Engineer: Which surface does this nanobody cover? Its target is a ribosomal L7Ae/L30e/S12e/Gadd45 family protein from Proteinivorax, possibly just one domain.

Target sequence: MISLLGFARKAGKLSLGSTAVEKSIKAKKAKLIIITEDASNNTKDNFYKKANSMHIPIIEKFNQKQLGNALGKSNTTVVSIVDKGFAKAILKKWEGGKYSVE

Starting nanobody: QVQLQESGGGLVQAGGSLRLSCAASGSIFSIGIMDWDRQAPGKQRELVATIDSNGSADYADSVKGRFTISRDNAKNTVYLQMNSLKPEDTAVYYCNAVITERRYYVGIYWGQGTQVTVSS

Co-folded model of the target and the binder:
């Protein structure tokens, strides 16, 4: 999963950090939000509220060190994926596809 | 407990139209990206159309101008309007969706598919 984030950044399909992610939500570009497990509760509550109001999936994964090392930007607690293809590819690694049968 | 159910498939003559529906049911907080894929006999499954929660849609080149994806968020339903159908459009059509069931649980869900057959 972390390597897909590196590819998404290289392709210009990632917004990094609180300000950029908020802008991507407001611009209706964010397709998936990842927030780190060590983000503050205030930061988590803020982004869960924004993601839920815009029907954007949000997952909690990694810590600031892992994200900073992978993306070359320290103090990063939240990122958004602004591409449907990358967003689905990352979610497949997160949970795997489920086959629903009625 | 989330389930996706496709409907609206069938047999149609070339040049005809069909409207596919995919309804999501169960414990759903929100739905993100929804897709229609198709798989013809002996071929790989391919993306046909995709729509995000904001209504932004993209299409495979083979269906642009003929197919329209849309969604009704109140009904948790995605549609595929298929016009000017060709024999090459014959396939099983599958919907899939990125669904949030609860705060930390996001998954990708698939329906079982609906057959579309286009006769010449």
């Amino acid at each position: 999963m972390i390597s897909l984030l590196g590819f998404a950044r290289k392709a210009g399909k990632l917004s990094l950090g609180s300000t950029a992610v908020e802008k991507s939500i407001k611009a209706k570009k964010a397709k998936l939000i990842i927030i780190t497990e060590d983000a503050s509760n205030n930061t988590k509550d803020n982004f869960y509220k924004k993601a839920n109001s815009m029907h954007i999936p949000i997952i909690e994964k990694f810590n600031q060190k892992q994200l900073g090392n992978a993306l070359g930007k320290s103090n990063t607690t939240v990122v958004s994926i602004v591409d449907k293809g990358f967003a689905k590819a990352i979610l497949k690694k997160w949970e795997g596809g489920k086959y629903s049968v009625e | 407990q989330v389930q996706l159910q496709e409907s609206g498939g069938g047999l149609v003559q070339a040049g005809g139209s069909l409207r596919l529906s995919c309804a999501a049911s169960g414990s759903i907080f929100s739905i993100g990206i929804m897709d229609w894929d198709r798989q013809a006999p002996g071929k790989q499954r391919e993306l046909v159309a995709t729509i995000d929660s904001n209504g932004s849609a993209d299409y495979a080149d083979s269906v642009k101008g003929r197919f329209t994806i849309s969604r009704d968020n109140a009904k948790n339903t995605v549609y595929l309007q298929m016009n000017s159908l060709k024999p090459e459009d014959t396939a099983v059509y599958y919907c899939n969706a990125v669904i949030t069931e609860r705060r930390y649980y996001v998954g990708i869900y698939w329906g079982q598919g609906t057959q579309v057959t286009v006769s010449s």

Analyst: It spans helices, strands and loops, covering the target's lysines K31, K84 and K88, a hydrophobic patch of P57, I59 and L91, and an edge bearing D45, Y48 and E60. Numbering is sequential along each chain, with no antibody scheme. Structures and effects alike are computed, not measured: each outcome rests on how a structure prediction model scores the interface.

Engineer: What does T100V do in the binder's CDR3?

Analyst: The predicted effect is negative, so the starting design remains the current lead. Threonine only grazes the target's P57, and valine grazes P57 and N52. Trading a hydroxyl for a methyl buys no real packing, though these faint contacts don't explain the loss.

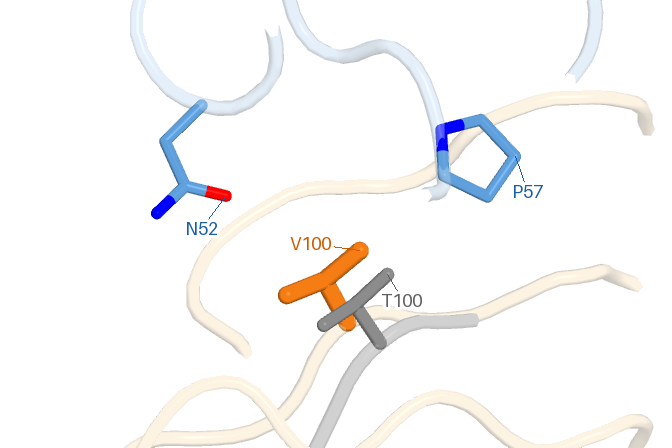
T100V near the target's N52 and P57, with the old side chain gray, the new one orange and target residues blue. Only one of the repeated predictions is pictured each time, with dashes for its possible hydrogen bonds; some don't hold up in repeat predictions, and the text doesn't count them.

Engineer: And S56D, in CDR2?

Analyst: It is predicted to boost binding and becomes the current lead. Serine hardly reaches the target's K84. Aspartate forms salt bridges with both K31 and K84, plus a backbone hydrogen bond to K84. A negative charge probably suits this spot because two positive side chains are within reach.

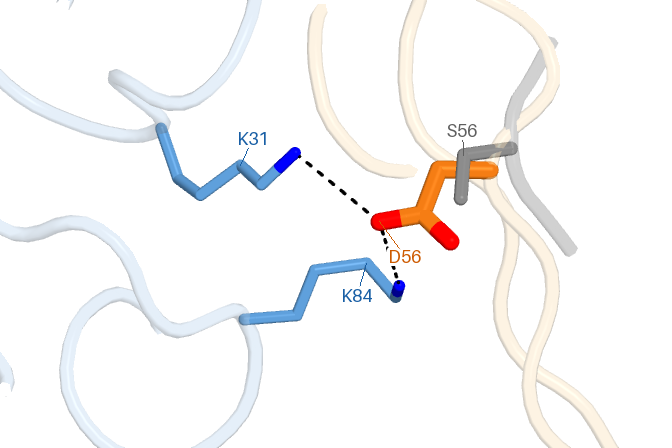
S56D with the target's K31 and K84.

Engineer: How does V98A fare in CDR3?

Analyst: Computed binding goes down. Valine rests against the target's P57, K88 and L91, while alanine keeps only a slight touch on L91. Removing two methyl groups likely leaves the hydrophobic patch underfilled.

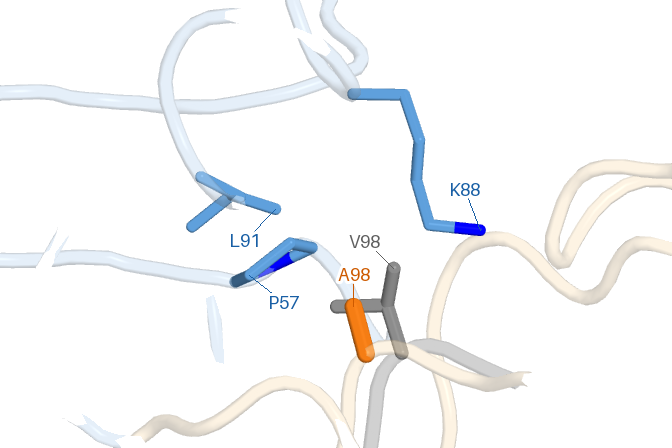
V98A with the target's P57, K88 and L91.

Engineer: What about D52W in CDR2?

Analyst: That mutant is far inferior by the score. The binder's aspartate packs against the target's K31 and forms a salt bridge with it. Tryptophan removes the charge and adds a large ring, and either could matter. The model cannot place this mutant reliably, so its contacts are unknown.

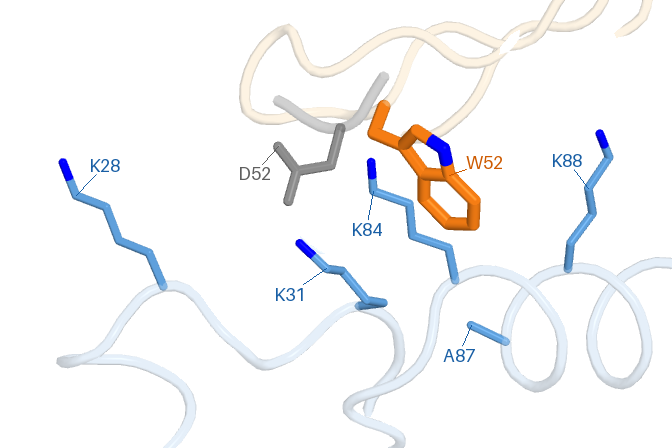
D52W with the target's K28, K31, K84, A87 and K88.

Engineer: And D52E at the same position?

Analyst: It is expected to hurt badly, again with no dependable pose. Glutamate keeps the charge but is one methylene longer. Taken with tryptophan, this suggests that the site beside the target's K31 needs aspartate's short reach, and that charge alone is not enough.

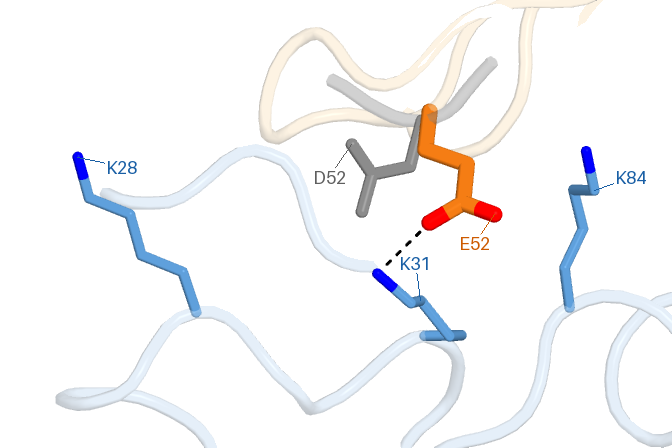
D52E with the target's K28, K31 and K84.

Engineer: What happens with Y104Q in CDR3?

Analyst: Computed binding goes up, and this mutant takes over as the current lead. Tyrosine lies against the target's Y48 and E60 in the starting design, but once D56 is present it merely brushes N52. Glutamine packs against Y48 and hydrogen-bonds to E60. Its slim, flexible chain plausibly brings an amide donor to the carboxylate more easily than tyrosine can bring its hydroxyl.

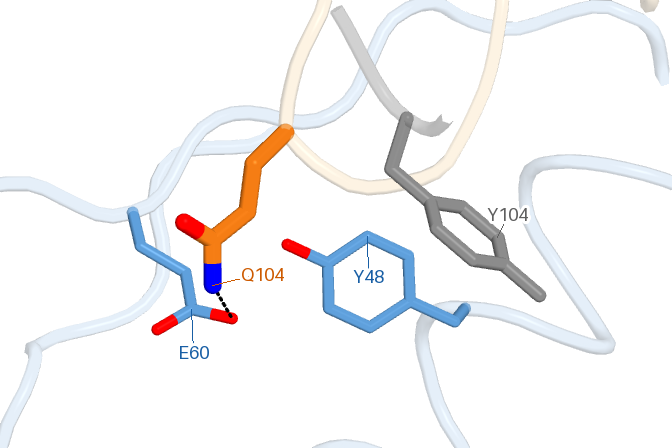
Y104Q with the target's Y48 and E60, the old binder laid onto the new pose.

Engineer: What if that position then takes Q104I?

Analyst: The predicted effect is strongly negative, and no trustworthy pose emerges. Isoleucine's branched, nonpolar side chain cannot replace the hydrogen bond to the target's E60. Of the three residues seen here, the flexible polar one appears to fit best, so glutamine stays.

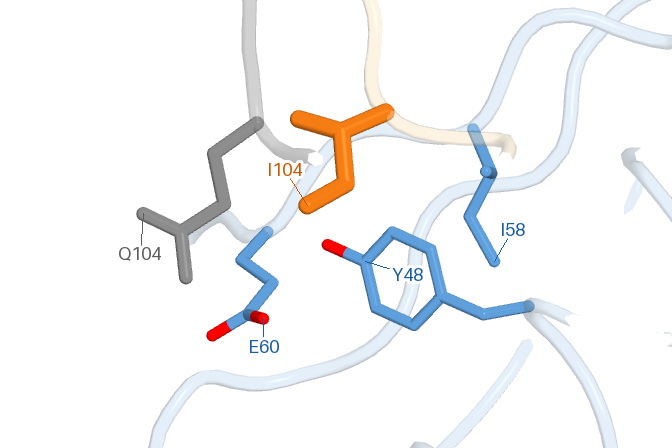
Q104I with the target's Y48, I58 and E60, the mutant laid onto the earlier design's pose.

Engineer: How about Y105P, next along the loop?

Analyst: It is predicted to diminish binding sharply. Tyrosine makes only glancing contact with the target's Y99, while proline packs against W94, so contacts alone don't account for the drop. Proline restricts the backbone and lacks an amide hydrogen, which may distort CDR3.

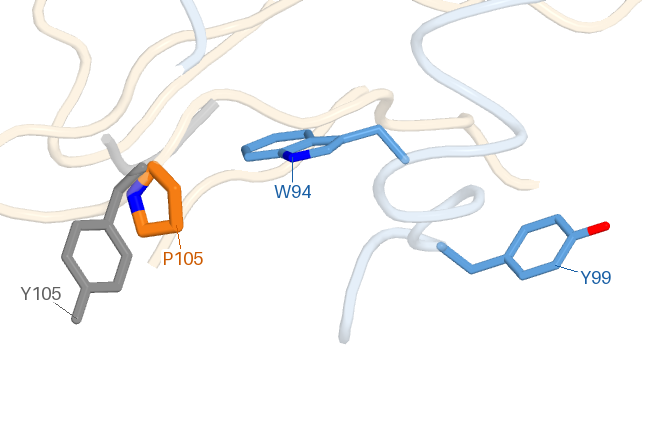
Y105P with the target's W94 and Y99.

Engineer: And R103N, also in CDR3?

Analyst: By the score, it is much inferior. Arginine has no persistent target contact in the current lead. Asparagine hydrogen-bonds to the backbone of the target's A51 and I56, packs against A51 and N52, and pairs backbone to backbone with I58. The binder's T100 also gains packing on P57, and its Y105 on L91 and W94.

However, the binder's F29, V98 and V106 lose their hold on N52, P57 and I59, respectively. The loop seems to rearrange at the expense of contacts worth more than the new ones.

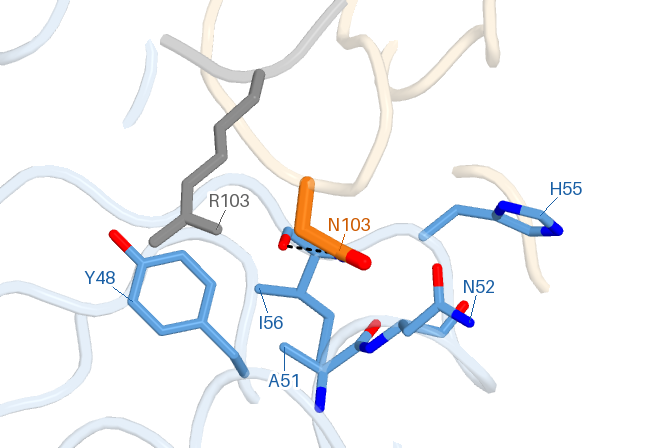
R103N with the target's Y48, A51, N52, H55 and I56, the old binder laid onto the new pose.

Engineer: What does I33D do in CDR1?

Analyst: Computed binding goes down steeply, and the mutant's placement is uncertain. Isoleucine lies against the target's K84 and K88. Lysine has a long hydrocarbon stem beneath its charged tip, and this position probably needs to cover those stems. Nearby lysines do not guarantee that an acid will fit.

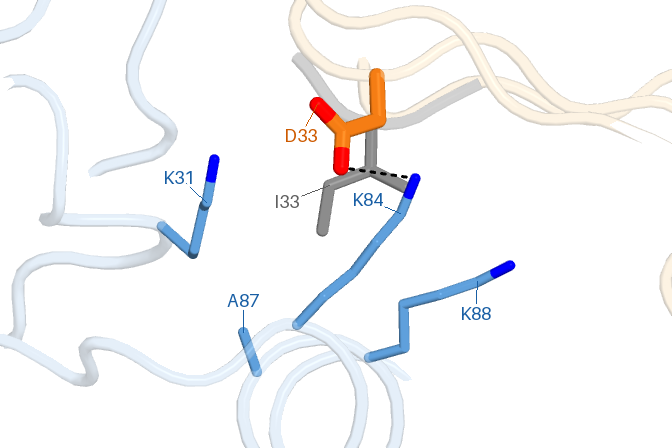
I33D with the target's K31, K84, A87 and K88.

Engineer: What about N96Y, at the base of CDR3?

Analyst: This change is expected to hurt. Asparagine hydrogen-bonds to the target's K88, whereas tyrosine finds no lasting partner, and the binder's I108 loses its packing on K88 too. A compact acceptor may help hold that lysine in place in a way the large ring cannot.

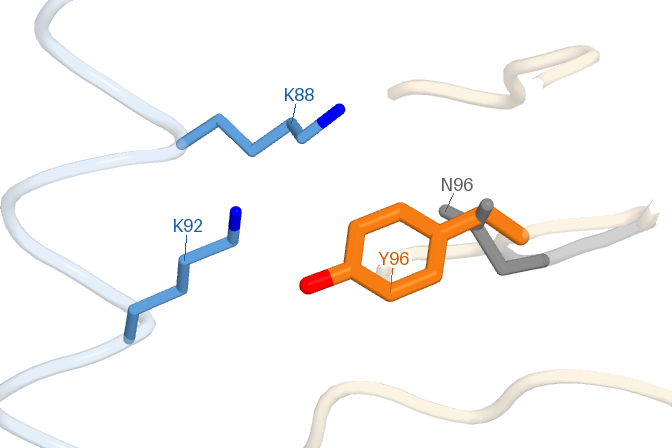
N96Y with the target's K88 and K92.

Engineer: How does S53G fare in CDR2?

Analyst: It is superior by the score and is carried forward in the current lead. Serine hydrogen-bonds to the backbone of the target's M54, while glycine just skims H55. The binder's neighboring N54 now makes the bond to M54, although its S30 stops packing on H55. Glycine's backbone freedom may let the turn settle more comfortably, but this exchange of contacts is not an obvious gain by itself.

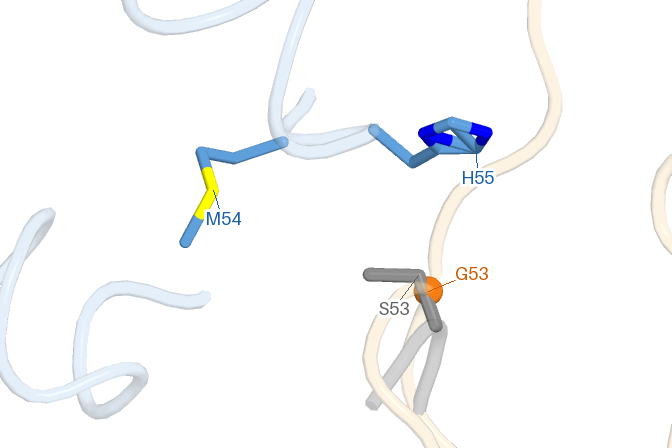
S53G with the target's M54 and H55.

Engineer: And V106G in CDR3?

Analyst: The predicted effect is negative and large. Valine packs against the target's I59, and glycine is left with a faint touch on W94. The change probably both uncovers hydrophobic surface and loosens the loop.

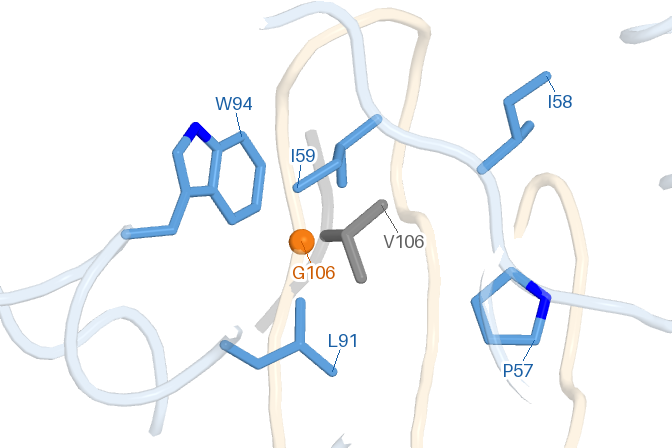
V106G with the target's P57, I58, I59, L91 and W94.

Engineer: What does M34A do in CDR1?

Analyst: It is predicted to diminish binding greatly. Neither residue makes steady contact with the target, yet the pose shifts. The binder's F29, N54 and V98 come away from the target's N52, K28 and P57, respectively, while its D52, R103 and Y105 gain packing on K84, N52 and L91. This methionine usually points into a nanobody's core, so shrinking it may undermine the support for the loops.

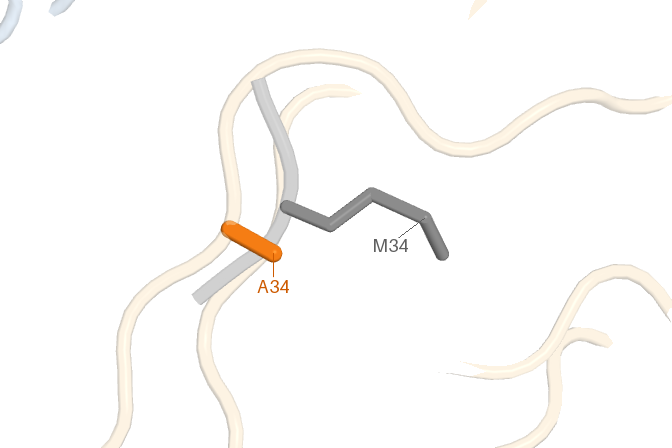
M34A, with no target residue close enough to be drawn.

Engineer: How about G107H in CDR3?

Analyst: Computed binding stays about level, so the current lead keeps glycine. Histidine packs against the target's E95, which glycine scarcely reaches. There seems to be room for a side chain here, but little reward for this one.

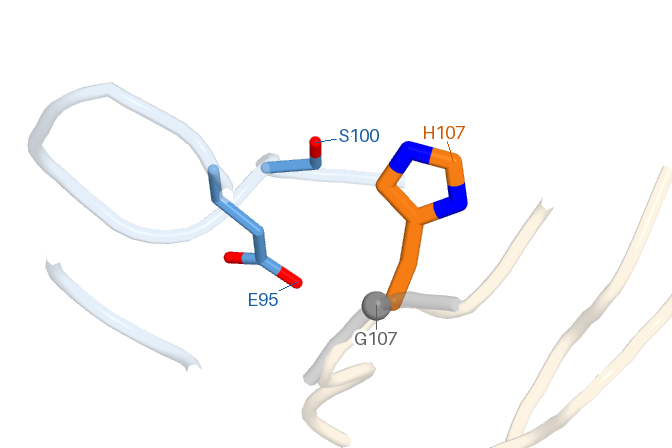
G107H with the target's E95 and S100.

Engineer: And E101T in the same loop?

Analyst: The predicted effect is roughly neutral, and the change is not kept. Neither glutamate nor threonine engages the target consistently. The binder's R103, which in the current lead has a salt bridge with the target's E60, loses it in this mutant at no clear cost.

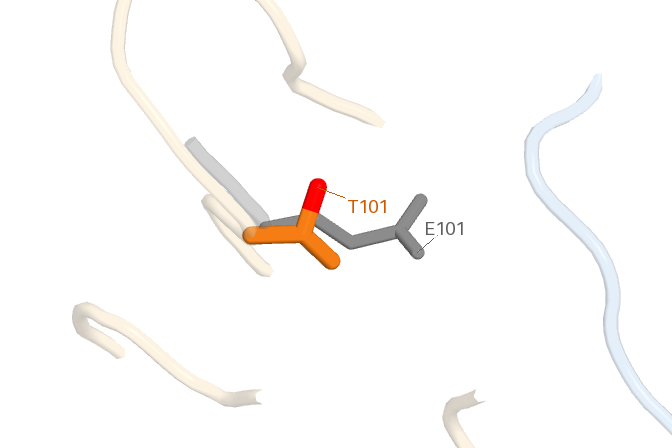
E101T, with no target residue near enough to be drawn.

Engineer: Which design comes out best overall?

Analyst: The one carrying S56D, Y104Q and S53G. It is far superior to the start by the score, and its interface is predicted with confidence, though real binding remains unknown.

Final nanobody: QVQLQESGGGLVQAGGSLRLSCAASGSIFSIGIMDWDRQAPGKQRELVATIDGNGDADYADSVKGRFTISRDNAKNTVYLQMNSLKPEDTAVYYCNAVITERRQYVGIYWGQGTQVTVSS

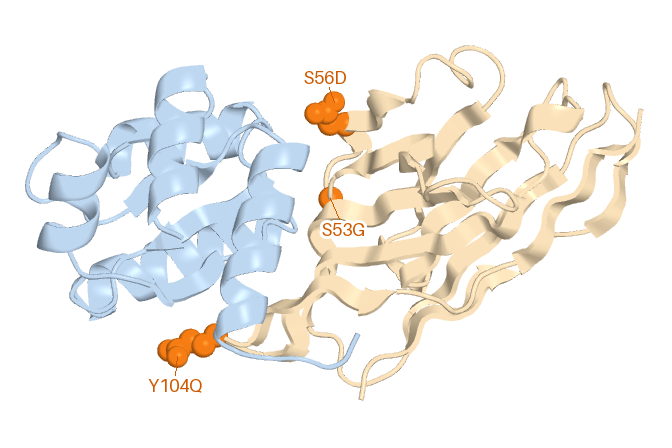
The whole final complex, with the target pale blue, the binder pale orange and side chains that differ from the start as orange spheres.

Engineer: So what does this target want from a binder?

Analyst: The predictions favor short acids facing the target's K31 and K84, supplied by the binder's D52 and D56. Its D58 also pairs with K84 and its D35 with K88, though neither is varied here. Around the target's lysines, they also favor hydrophobic I33 against K84 and K88, and a compact hydrogen-bond acceptor, N96, for K88.

The target's P57, I59 and L91 call for branched nonpolar side chains, the binder's V98 and V106, with I108 also covering L91. At the acidic edge, the predictions favor the binder's Q104 as a flexible donor to E60, and keeping R103, which pairs with D45 and E60 in the final model. Glycine suits binder position 53, where neighboring N54 reaches the target's backbone.

They disfavor longer or bulkier residues at binder position 52, an acid at 33, a large ring at 96, isoleucine at 104, proline at 105, and trimming V98, V106 or M34. Valine at 100 is also disfavored, while the changes at 101 and 107 make little difference. Extra contacts are a poor bargain when they displace those on the hydrophobic patch.